# Reading the interface of a minibinder against EngB

The target was the probable GTP-binding protein EngB from Leptospirillum, and the starting design was a helical minibinder of 89 residues.

Target sequence: MNPANNNPPIVFSATFVRSLSSMEDLPPLDTVGVIVFVGRSNVGKSSLINRLANRRHLAKVGRTPGKTTLANLYALDRGGYFLDLPGYGYMKRDKVTAGNARILASLLIEKIARIHRVLLLVDVRRGLLESDQEALFWLMGLGRPVTVVLSKSDLVTKNDLNKVRKLWENLVCGGEGIVSPHPIPLSTKTGEGLPELTGLLSADLYSPDRPDAIPSDPGMRALRK

Starting design: MTEEEEEILEYLVRELKKYFPNDLPAAAFFTKRVLKADDEEEAKLILSDMRRFFKHMSKGDEEKIEAARKIIKELYEEHLKLLKKRRKR

Folding the sequences together gives this model.
Amino acid sequence: MNPANNNPPIVFSATFVRSLSSMEDLPPLDTVGVIVFVGRSNVGKSSLINRLANRRHLAKVGRTPGKTTLANLYALDRGGYFLDLPGYGYMKRDKVTAGNARILASLLIEKIARIHRVLLLVDVRRGLLESDQEALFWLMGLGRPVTVVLSKSDLVTKNDLNKVRKLWENLVCGGEGIVSPHPIPLSTKTGEGLPELTGLLSADLYSPDRPDAIPSDPGMRALRK
Amino acid sequence: MTEEEEEILEYLVRELKKYFPNDLPAAAFFTKRVLKADDEEEAKLILSDMRRFFKHMSKGDEEKIEAARKIIKELYEEHLKLLKKRRKR
């Protein structure tokens, strides 16, 4: 048995910085880069952030979706950030609130200098929801790398997991170079997918040979060396 | 969707396919969502995302950028016609 190989040693130790209601709230960021979290309300974004940061209550886990339009920024001890965007979902929001949240999210994703990856969390039990498809195509239009995470994988059979995984793979075939072709099954309850995801994010943020995030200033790449 | 709406959908997706053959799922999704939008404000939000998507997928190719702009304008005009028909009832 070799559990150390299945549990990457990287700990993202994170501290809440602030909630963002507008672009003016965005503080100066370091050059290590940002991982962005996107998903429908109650998909498990806060639970995932807590699990990655090895903290129980860093990100608030809501049992009932709220009307918040705030993004939450977390600083990582080794440099870099997690940015948790407001959850989407048409049943819990009026159109004005949902529109404002989408506008802020688009501005943040477009203007932040170094985003290594956007994680689109989808609930595996829901298959291919219209709102999740909308989110995918919206993110593809923003031109940042996207990885689909199939959350709550412990709540379905392996056969159902494979079927949903294939649905998402077929949908993203037109997004080559922007969307990872391999959705990651994940359960914060069982730990499924956490070693793979943690390894991916650690390489994004800290690998000496890491692919560059998409910078707004080309001179920053030259300073790496 | 009505037969008319399906014909409009098929036509506009086919026009987008000429310039964006690898983006048919997005083309179909956006076009259908705009044609089915309940009001102009909803349609405008979807169109904004659609314009951004195809501008990005154009990768600076001026012919593709102009084609997307023209097709998306045509889609908006079809949406307005459909809204007028629904309001008369």
């Amino acid at each position: 048995m070799n559990p150390a190989n299945n549990n990457p040693p990287i700990v993202f130790s994170a501290t809440f910085v602030r909630s963002l209601s507008s672009m003016e709230d965005l503080p100066p960021l370091d050059t290590v880069g940002v991982i962005v979290f996107v998903g429908r309300s109650n998909v498990g974004k806060s639970s995932l952030i807590n699990r990655l940061a090895n903290r129980r209550h860093l990100a608030k886990v809501g049992r009932t979706p709220g009307k918040t339009t705030l993004a939450n920024l977390y600083a990582l001890d080794r440099g870099g950030y997690f940015l948790d965007l407001p959850g989407y979902g048409y049943m819990k929001r009026d159109k004005v609130t949902a529109g404002n949240a989408r506008i802020l999210a688009s501005l943040l994703i477009e203007k932040i200098a170094r985003i290594h990856r956007v994680l689109l969390l989808v609930d595996v039990r829901r298959g291919l929801l219209e709102s999740d498809q909308e989110a995918l195509f919206w993110l593809m239009g923003l031109g940042r790398p996207v990885t689909v995470v199939l959350s709550k994988s412990d709540l379905v059979t392996k056969n159902d997991l494979n079927k949903v995984r294939k649905l998402w793979e077929n949908l993203v075939c037109g997004g080559e170079g922007i969307v990872s072709p391999h959705p990651i099954p994940l359960s914060t309850k069982t730990g499924e997918g956490l070693p793979e995801l943690t390894g991916l994010l650690s390489a994004d943020l800290y690998s000496p040979d890491r692919p560059d995030a998409i910078p707004s200033d080309p001179g920053m790449r030259a300073l790496r060396k | 969707m009505t037969e008319e709406e399906e014909e409009i959908l098929e036509y506009l997706v086919r026009e987008l396919k000429k310039y964006f053959p690898n983006d048919l799922p997005a083309a179909a999704f956006f076009t259908k969502r705009v044609l089915k939008a309940d009001d102009e404000e909803e349609a405008k939000l979807i169109l904004s995302d659609m314009r951004r998507f195809f501008k990005h997928m154009s990768k600076g190719d001026e012919e593709k950028i102009e084609a997307a702009r023209k097709i998306i304008k045509e889609l908006y005009e079809e949406h307005l016609k459909l809204l007028k028909k629904r309001r008369k009832r």

All structures were computed, and each reported effect rests on a model's assessment of the interface rather than on measurement.

The binder lay with its second and third helices against a largely helical face of EngB. Its Ala26, Phe29, Phe30 and Phe53 gathered around target Phe137, while its His56 and Met57 covered the target stretch from Met140 to Gly143. Binder Arg33, Asp39, Asp49 and Arg52 formed salt bridges with target Glu134, Lys95, Arg102 and Glu110, respectively.

Each candidate below was compared with the working design, the best one up to that point. Substitutions always refer to the binder.

## 1. Phe30Leu and Arg52Asp

Phe30, in helix 2, rested on target Phe137. Arg52, in helix 3, paired with target Glu110, hydrogen-bonded to Ser106 and lay against Gly141 and Leu142. Predicted affinity was lower. Leu30 still reached the target ring, but Asp52 brought a negative charge near target Glu110, so repulsion may have contributed.

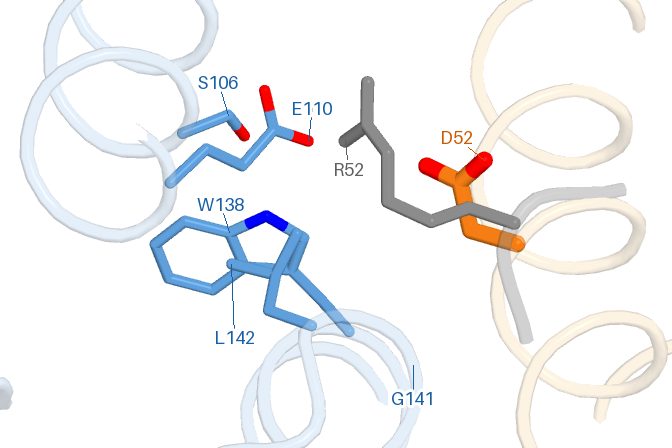
Arg52Asp near target Ser106, Glu110 and Gly141, with the old side chain gray, the new one orange and target residues blue. In every panel, a dashed line is a polar contact in that particular model; the description keeps to bonds found in a majority of the models.

## 2. Pro25Glu and Phe29Pro

In helix 2, Pro25 grazed target Phe137 and Leu171, while Phe29 spanned target Glu130, Gln133, Glu134 and Phe137. The predicted effect was strongly negative, and the binder could not be placed reliably. Proline lacks a backbone NH and may have disrupted the helix, besides removing a broad contact.

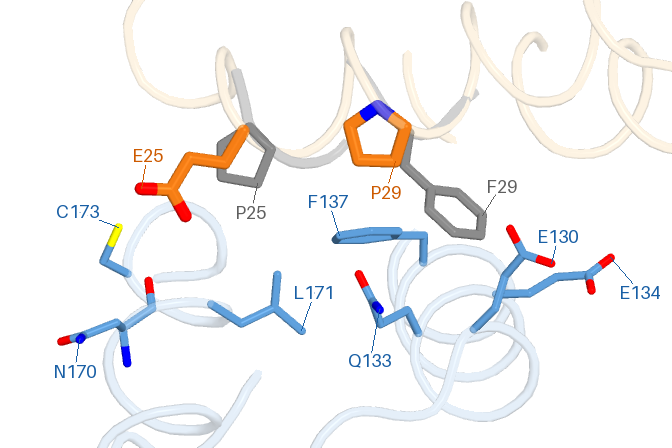
Phe29Pro and Pro25Glu laid onto the earlier pose, near target Glu134, Phe137 and Leu171.

## 3. Asp23Phe, Asp49Ser and Phe53Met

Loop residue Asp23 brushed target Gly174. In helix 3, Asp49 paired with target Arg102 beside Trp138, and Phe53 covered target Phe137, Met140 and Gly141. The candidate underperformed badly in silico, leaving its position uncertain. Losing a salt bridge and an aromatic ring together could explain this.

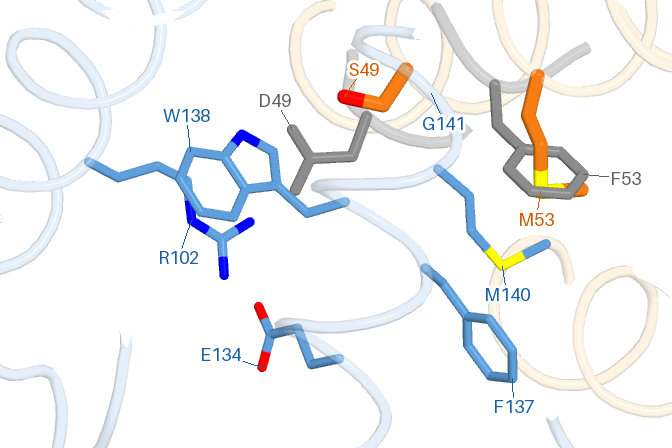
Phe53Met and Asp49Ser near target Arg102, Phe137 and Met140.

## 4. Leu9His and Phe53Tyr

Leu9, in helix 1, had no consistent partner, whereas Phe53 sat on target Phe137, Met140 and Gly141. Predicted affinity rose, and both substitutions entered the working design. Tyr53 kept the ring and the same partners, and His9 made no lasting contact, so the contacts do not explain the gain.

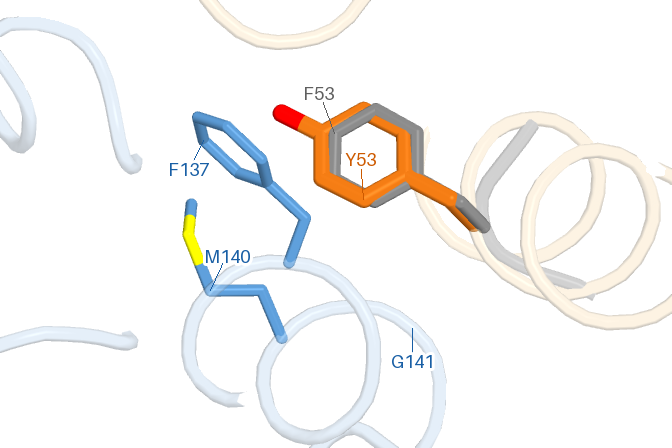
Phe53Tyr against target Phe137, Met140 and Gly141.

## 5. His56Met and Lys59Arg

His56 lay over target Gly141 and Gly143, and Lys59, in the following loop, scarcely reached target Glu176. This pair outperformed in silico and was kept. Met56 added contact with target Ile178, and Arg59 hydrogen-bonded to the backbone of target Glu176. Either addition may have outweighed the loss of binder Asp39's salt bridge.

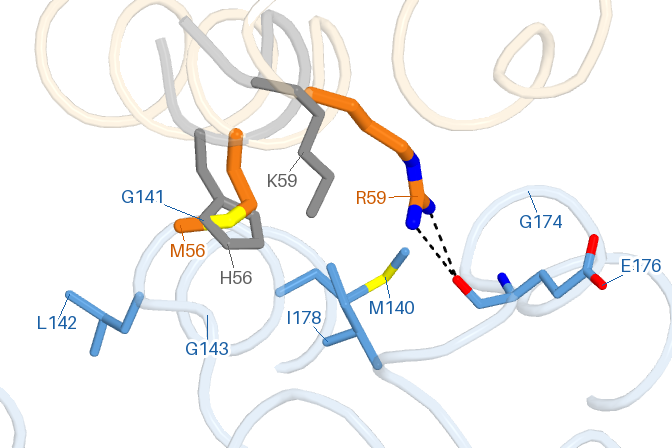
His56Met and Lys59Arg near target Gly143, Glu176 and Ile178.

## 6. Pro25Asp, Phe29Asp and Arg33Gln

Pro25 now rested on target Leu171, while Phe29 and Arg33 both met target Glu130 and Glu134. Predicted affinity fell steeply, and no dependable pose emerged. Adding acids while removing a positive charge probably suited this acidic patch poorly.

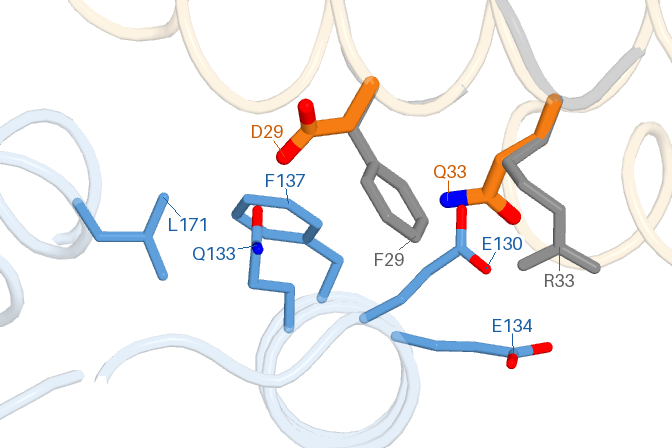
Phe29Asp and Arg33Gln laid onto the earlier pose, near target Glu130, Glu134 and Phe137.

## 7. Ala26Trp, Glu42Ala and Tyr53Arg

Ala26 and Tyr53 flanked target Phe137, and Glu42, in helix 3, now paired with target Lys95. The predicted effect was sharply negative, with no trustworthy binding mode. Tryptophan may have crowded the space alanine occupied, but the candidate also put a charge on a nonpolar patch and removed a salt bridge.

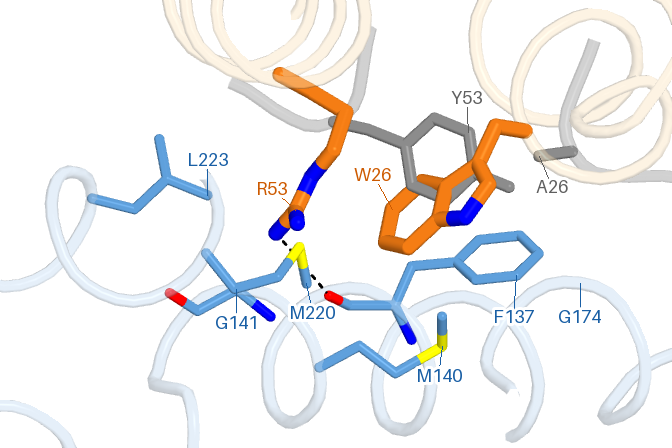
Tyr53Arg and Ala26Trp near target Phe137, Met140 and Gly141.

## 8. Asn22Arg, Arg33Lys and Arg52Asn

Loop residue Asn22 shared a backbone hydrogen bond with target Gly174. Arg33 and Arg52 paired with target Glu134 and Glu110, respectively. Predicted affinity was higher, and all three were carried forward.

Arg22 formed a salt bridge with target Glu176 and a hydrogen bond to the backbone of Cys173. Lys33 paired with both target Glu130 and Glu134, while Asn52 retained only target Gly141. The new charge pairs plausibly made up for the one surrendered, though no substitution was tested alone.

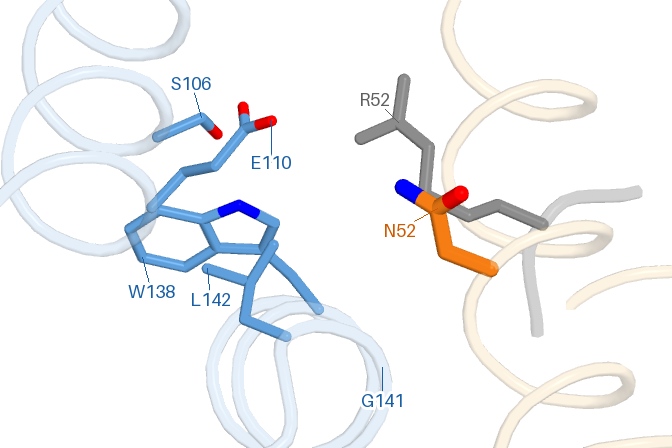
Arg52Asn near target Ser106, Glu110 and Gly141.

## 9. Lys33Arg and His79Tyr

Lys33 bridged target Glu130 and Glu134, while His79, in helix 4, had no regular partner. Predicted affinity was essentially unchanged, and the working design stood. Arg33 kept the Glu134 pairing but approached target Lys92, and Tyr79 gained no partner. Either basic residue seemed acceptable at position 33.

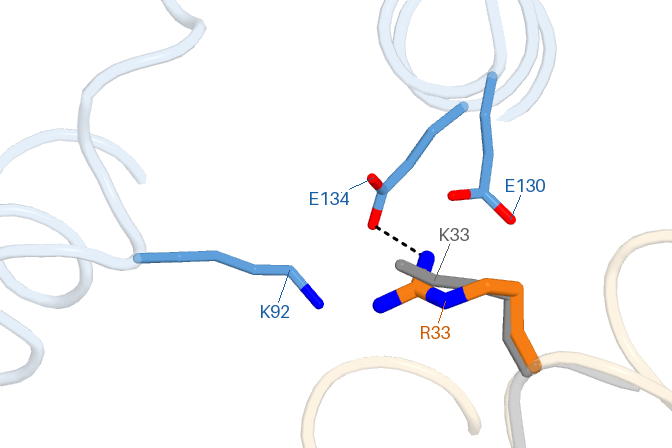
Lys33Arg among target Lys92, Glu130 and Glu134.

## 10. Arg22Lys and Phe29Asn

Arg22 held target Cys173 and Glu176, and Phe29 stretched from target Glu130 to Phe137. The candidate underperformed in silico. Lys22 only skimmed target Gly174, and Asn29 kept just target Phe137. Lysine's charge apparently could not replace arginine's reach, and the small, polar asparagine covered less surface.

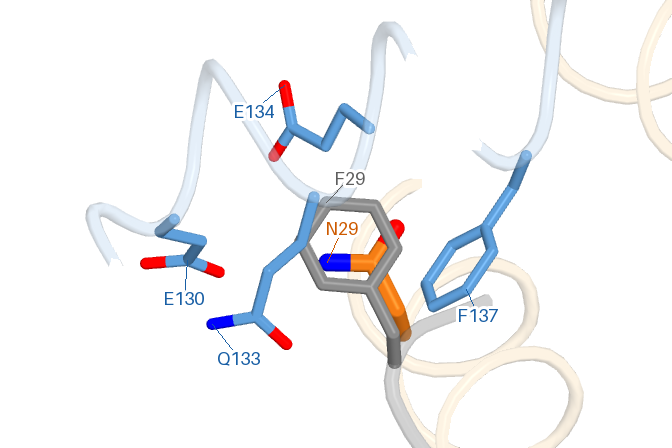
Phe29Asn near target Glu130, Gln133, Glu134 and Phe137.

## 11. Ala26His and Met57Ala

Ala26 sat against target Phe137, and Met57, in helix 3, against target Met140 and Ile178. Predicted affinity was much lower, and the model found no convincing placement. Added bulk at position 26, lost nonpolar packing at 57, or both could have been responsible.

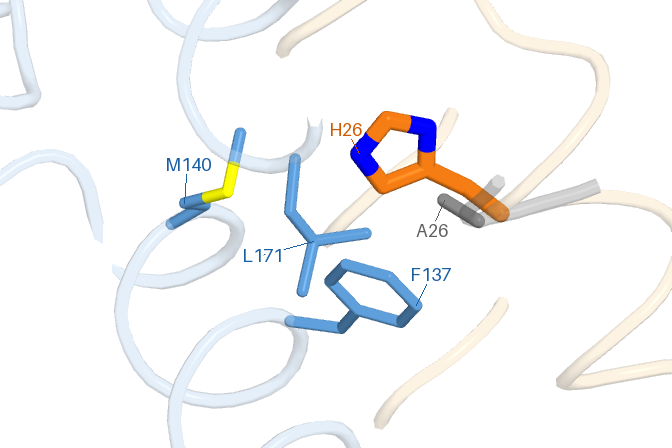
Ala26His near target Phe137, Met140 and Leu171.

## 12. Arg22Gln and Ala26Thr

Arg22 engaged target Cys173 and Glu176, while Ala26 faced target Phe137. The predicted effect was large and negative. Gln22 lost both interactions and merely brushed target Gly174. Thr26 still touched the target ring, although its branched side chain may have fitted the site or the helix less well.

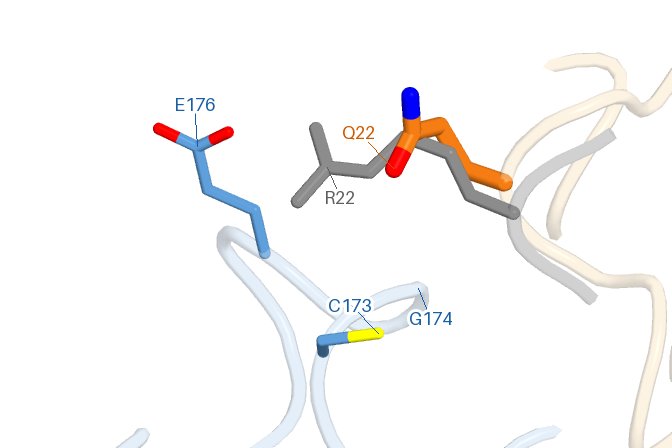
Arg22Gln near target Cys173, Gly174 and Glu176.

## 13. Phe29Tyr and Lys33Glu

Phe29 and Lys33, a helical turn apart, both met target Glu130 and Glu134. This candidate heavily underperformed in silico. The binder shifted, and both new side chains engaged target Arg102, which lost its salt bridge to binder Asp49. Reversing the charge beside two target glutamates probably encouraged the move.

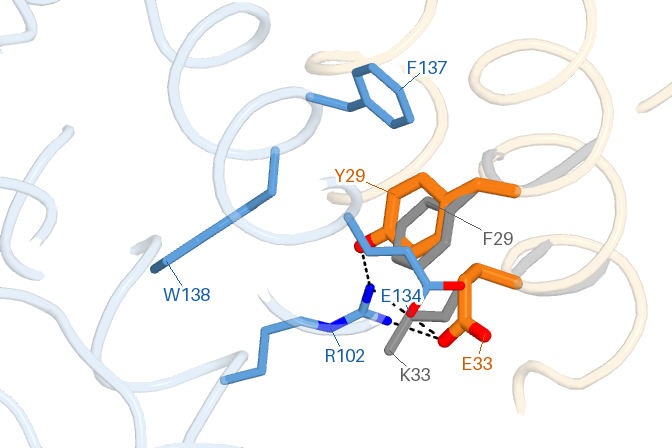
Phe29Tyr and Lys33Glu near target Arg102, Glu134 and Phe137, with the old binder laid onto the new pose.

## 14. Phe29Val, Tyr53Val and Arg59Gly

The rings of Phe29 and Tyr53 bordered target Phe137, and Arg59 hydrogen-bonded to the target backbone at Gly174 and Glu176. Predicted affinity dropped greatly, and the pose became uncertain. Shortening all three side chains probably left too little to hold the interface together.

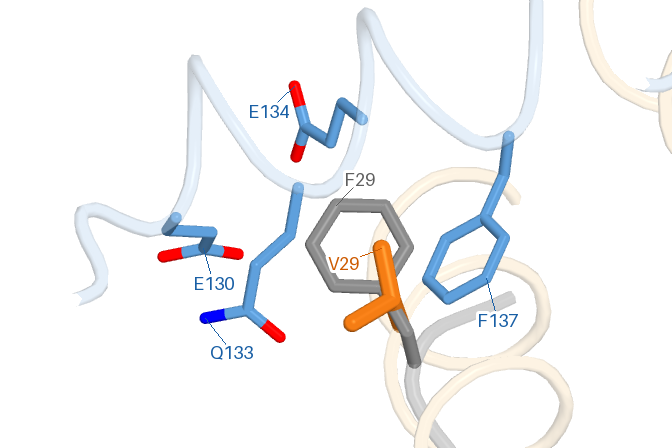
Phe29Val near target Glu130, Gln133, Glu134 and Phe137.

## 15. Phe29Leu, Phe30Ile and Met56Leu

Both phenylalanines lay on target Phe137, while Met56 touched target Gly143 and Ile178. The predicted effect was markedly negative. In a shifted pose, Leu29 met only target Gln133, Ile30 stayed on Phe137, and Leu56 reached Ile178 and Gly219. All three remained nonpolar, suggesting that shape mattered too.

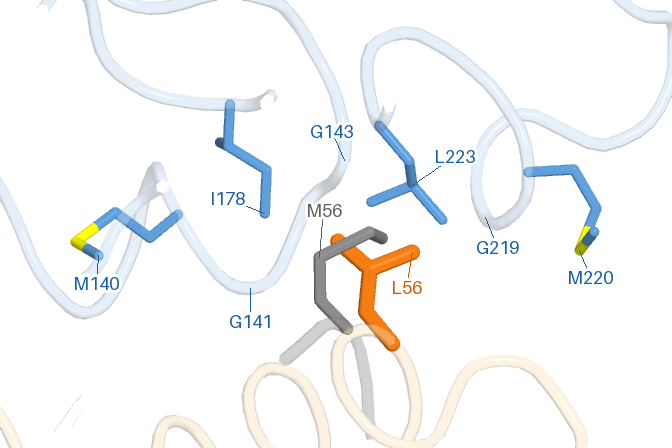
Met56Leu near target Gly143, Ile178 and Gly219.

## 16. Phe29Leu and Asn52Leu

Phe29 covered target Glu130, Gln133, Glu134 and Phe137, and Asn52 touched target Gly141. The predicted effect was neutral, so neither was adopted. Both leucines kept their predecessors' partners. Leu29 could thus be tolerated, which suggests that the previous candidate's decline involved Phe30Ile or Met56Leu.

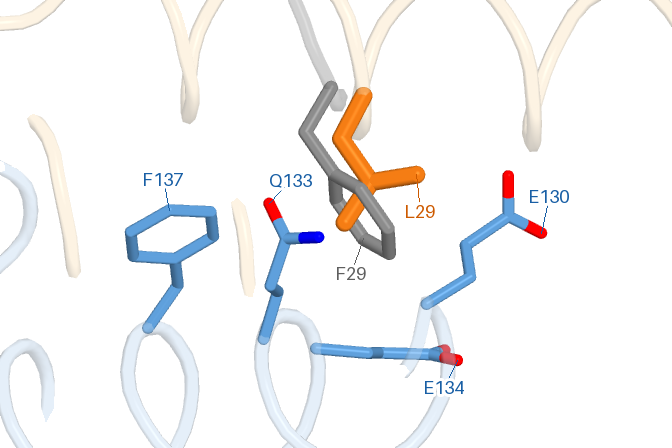
Phe29Leu against target Glu130, Gln133, Glu134 and Phe137.

## 17. Phe29Ile and Lys55Arg

Phe29 made the same broad contact, whereas Lys55, in helix 3, had no stable partner. The candidate performed comparably in silico and was not retained. Ile29 kept target Glu130 and Gln133, and Arg55 neared the like-charged target Arg221. New contacts, including binder Pro25 with target Phe137 and binder Lys32 with target Glu130, may have compensated.

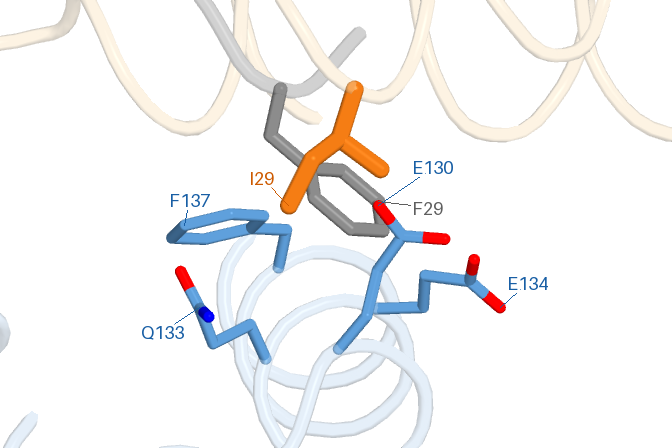
Phe29Ile near target Glu130, Gln133, Glu134 and Phe137.

## The resulting design

The best design was candidate 8, carrying Leu9His, Asn22Arg, Arg33Lys, Arg52Asn, Phe53Tyr, His56Met and Lys59Arg. Its predicted affinity was far higher than that of the starting design, and its interface was modelled with confidence.

Final sequence: MTEEEEEIHEYLVRELKKYFPRDLPAAAFFTKKVLKADDEEEAKLILSDMRNYFKMMSRGDEEKIEAARKIIKELYEEHLKLLKKRRKR

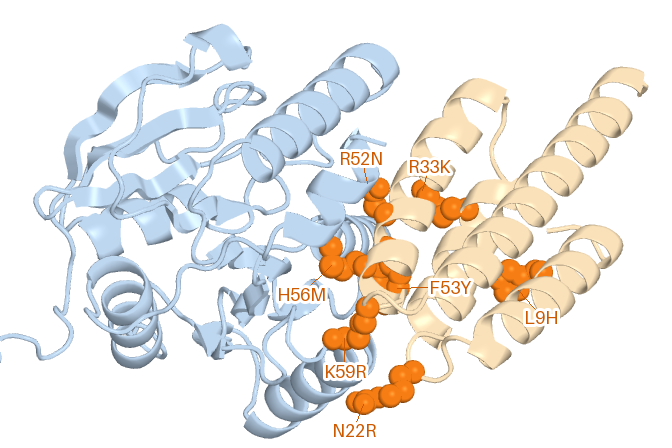
The final complex, with the target pale blue, the binder pale orange and side chains that differ from the start as orange spheres.

## What the predictions favor against EngB

Because substitutions came in groups, these preferences are inferences. The predictions favored a nonpolar cluster around target Phe137, with small alanine at binder position 26, phenylalanine at 30 and an aromatic ring at 53. Position 29 accepted phenylalanine, leucine or isoleucine. Methionines at 56 and 57 extended the packing over target Met140, Gly143 and Ile178.

Around this core, they favored binder arginines at 22 and 59 for the target stretch from Cys173 to Glu176, and lysine or arginine at 33 for the target's Glu130 and Glu134 patch. The best design also kept Glu42 and Asp49 opposite target Lys95 and Arg102. Binder position 52 tolerated neutral residues without a salt bridge.

The predictions argued against acids at binder positions 29, 33 and 52, where they would face target glutamates. They also disfavored proline or polar residues at 29, anything larger than alanine among those tried at 26, replacing Arg22, and trimming several core side chains at once.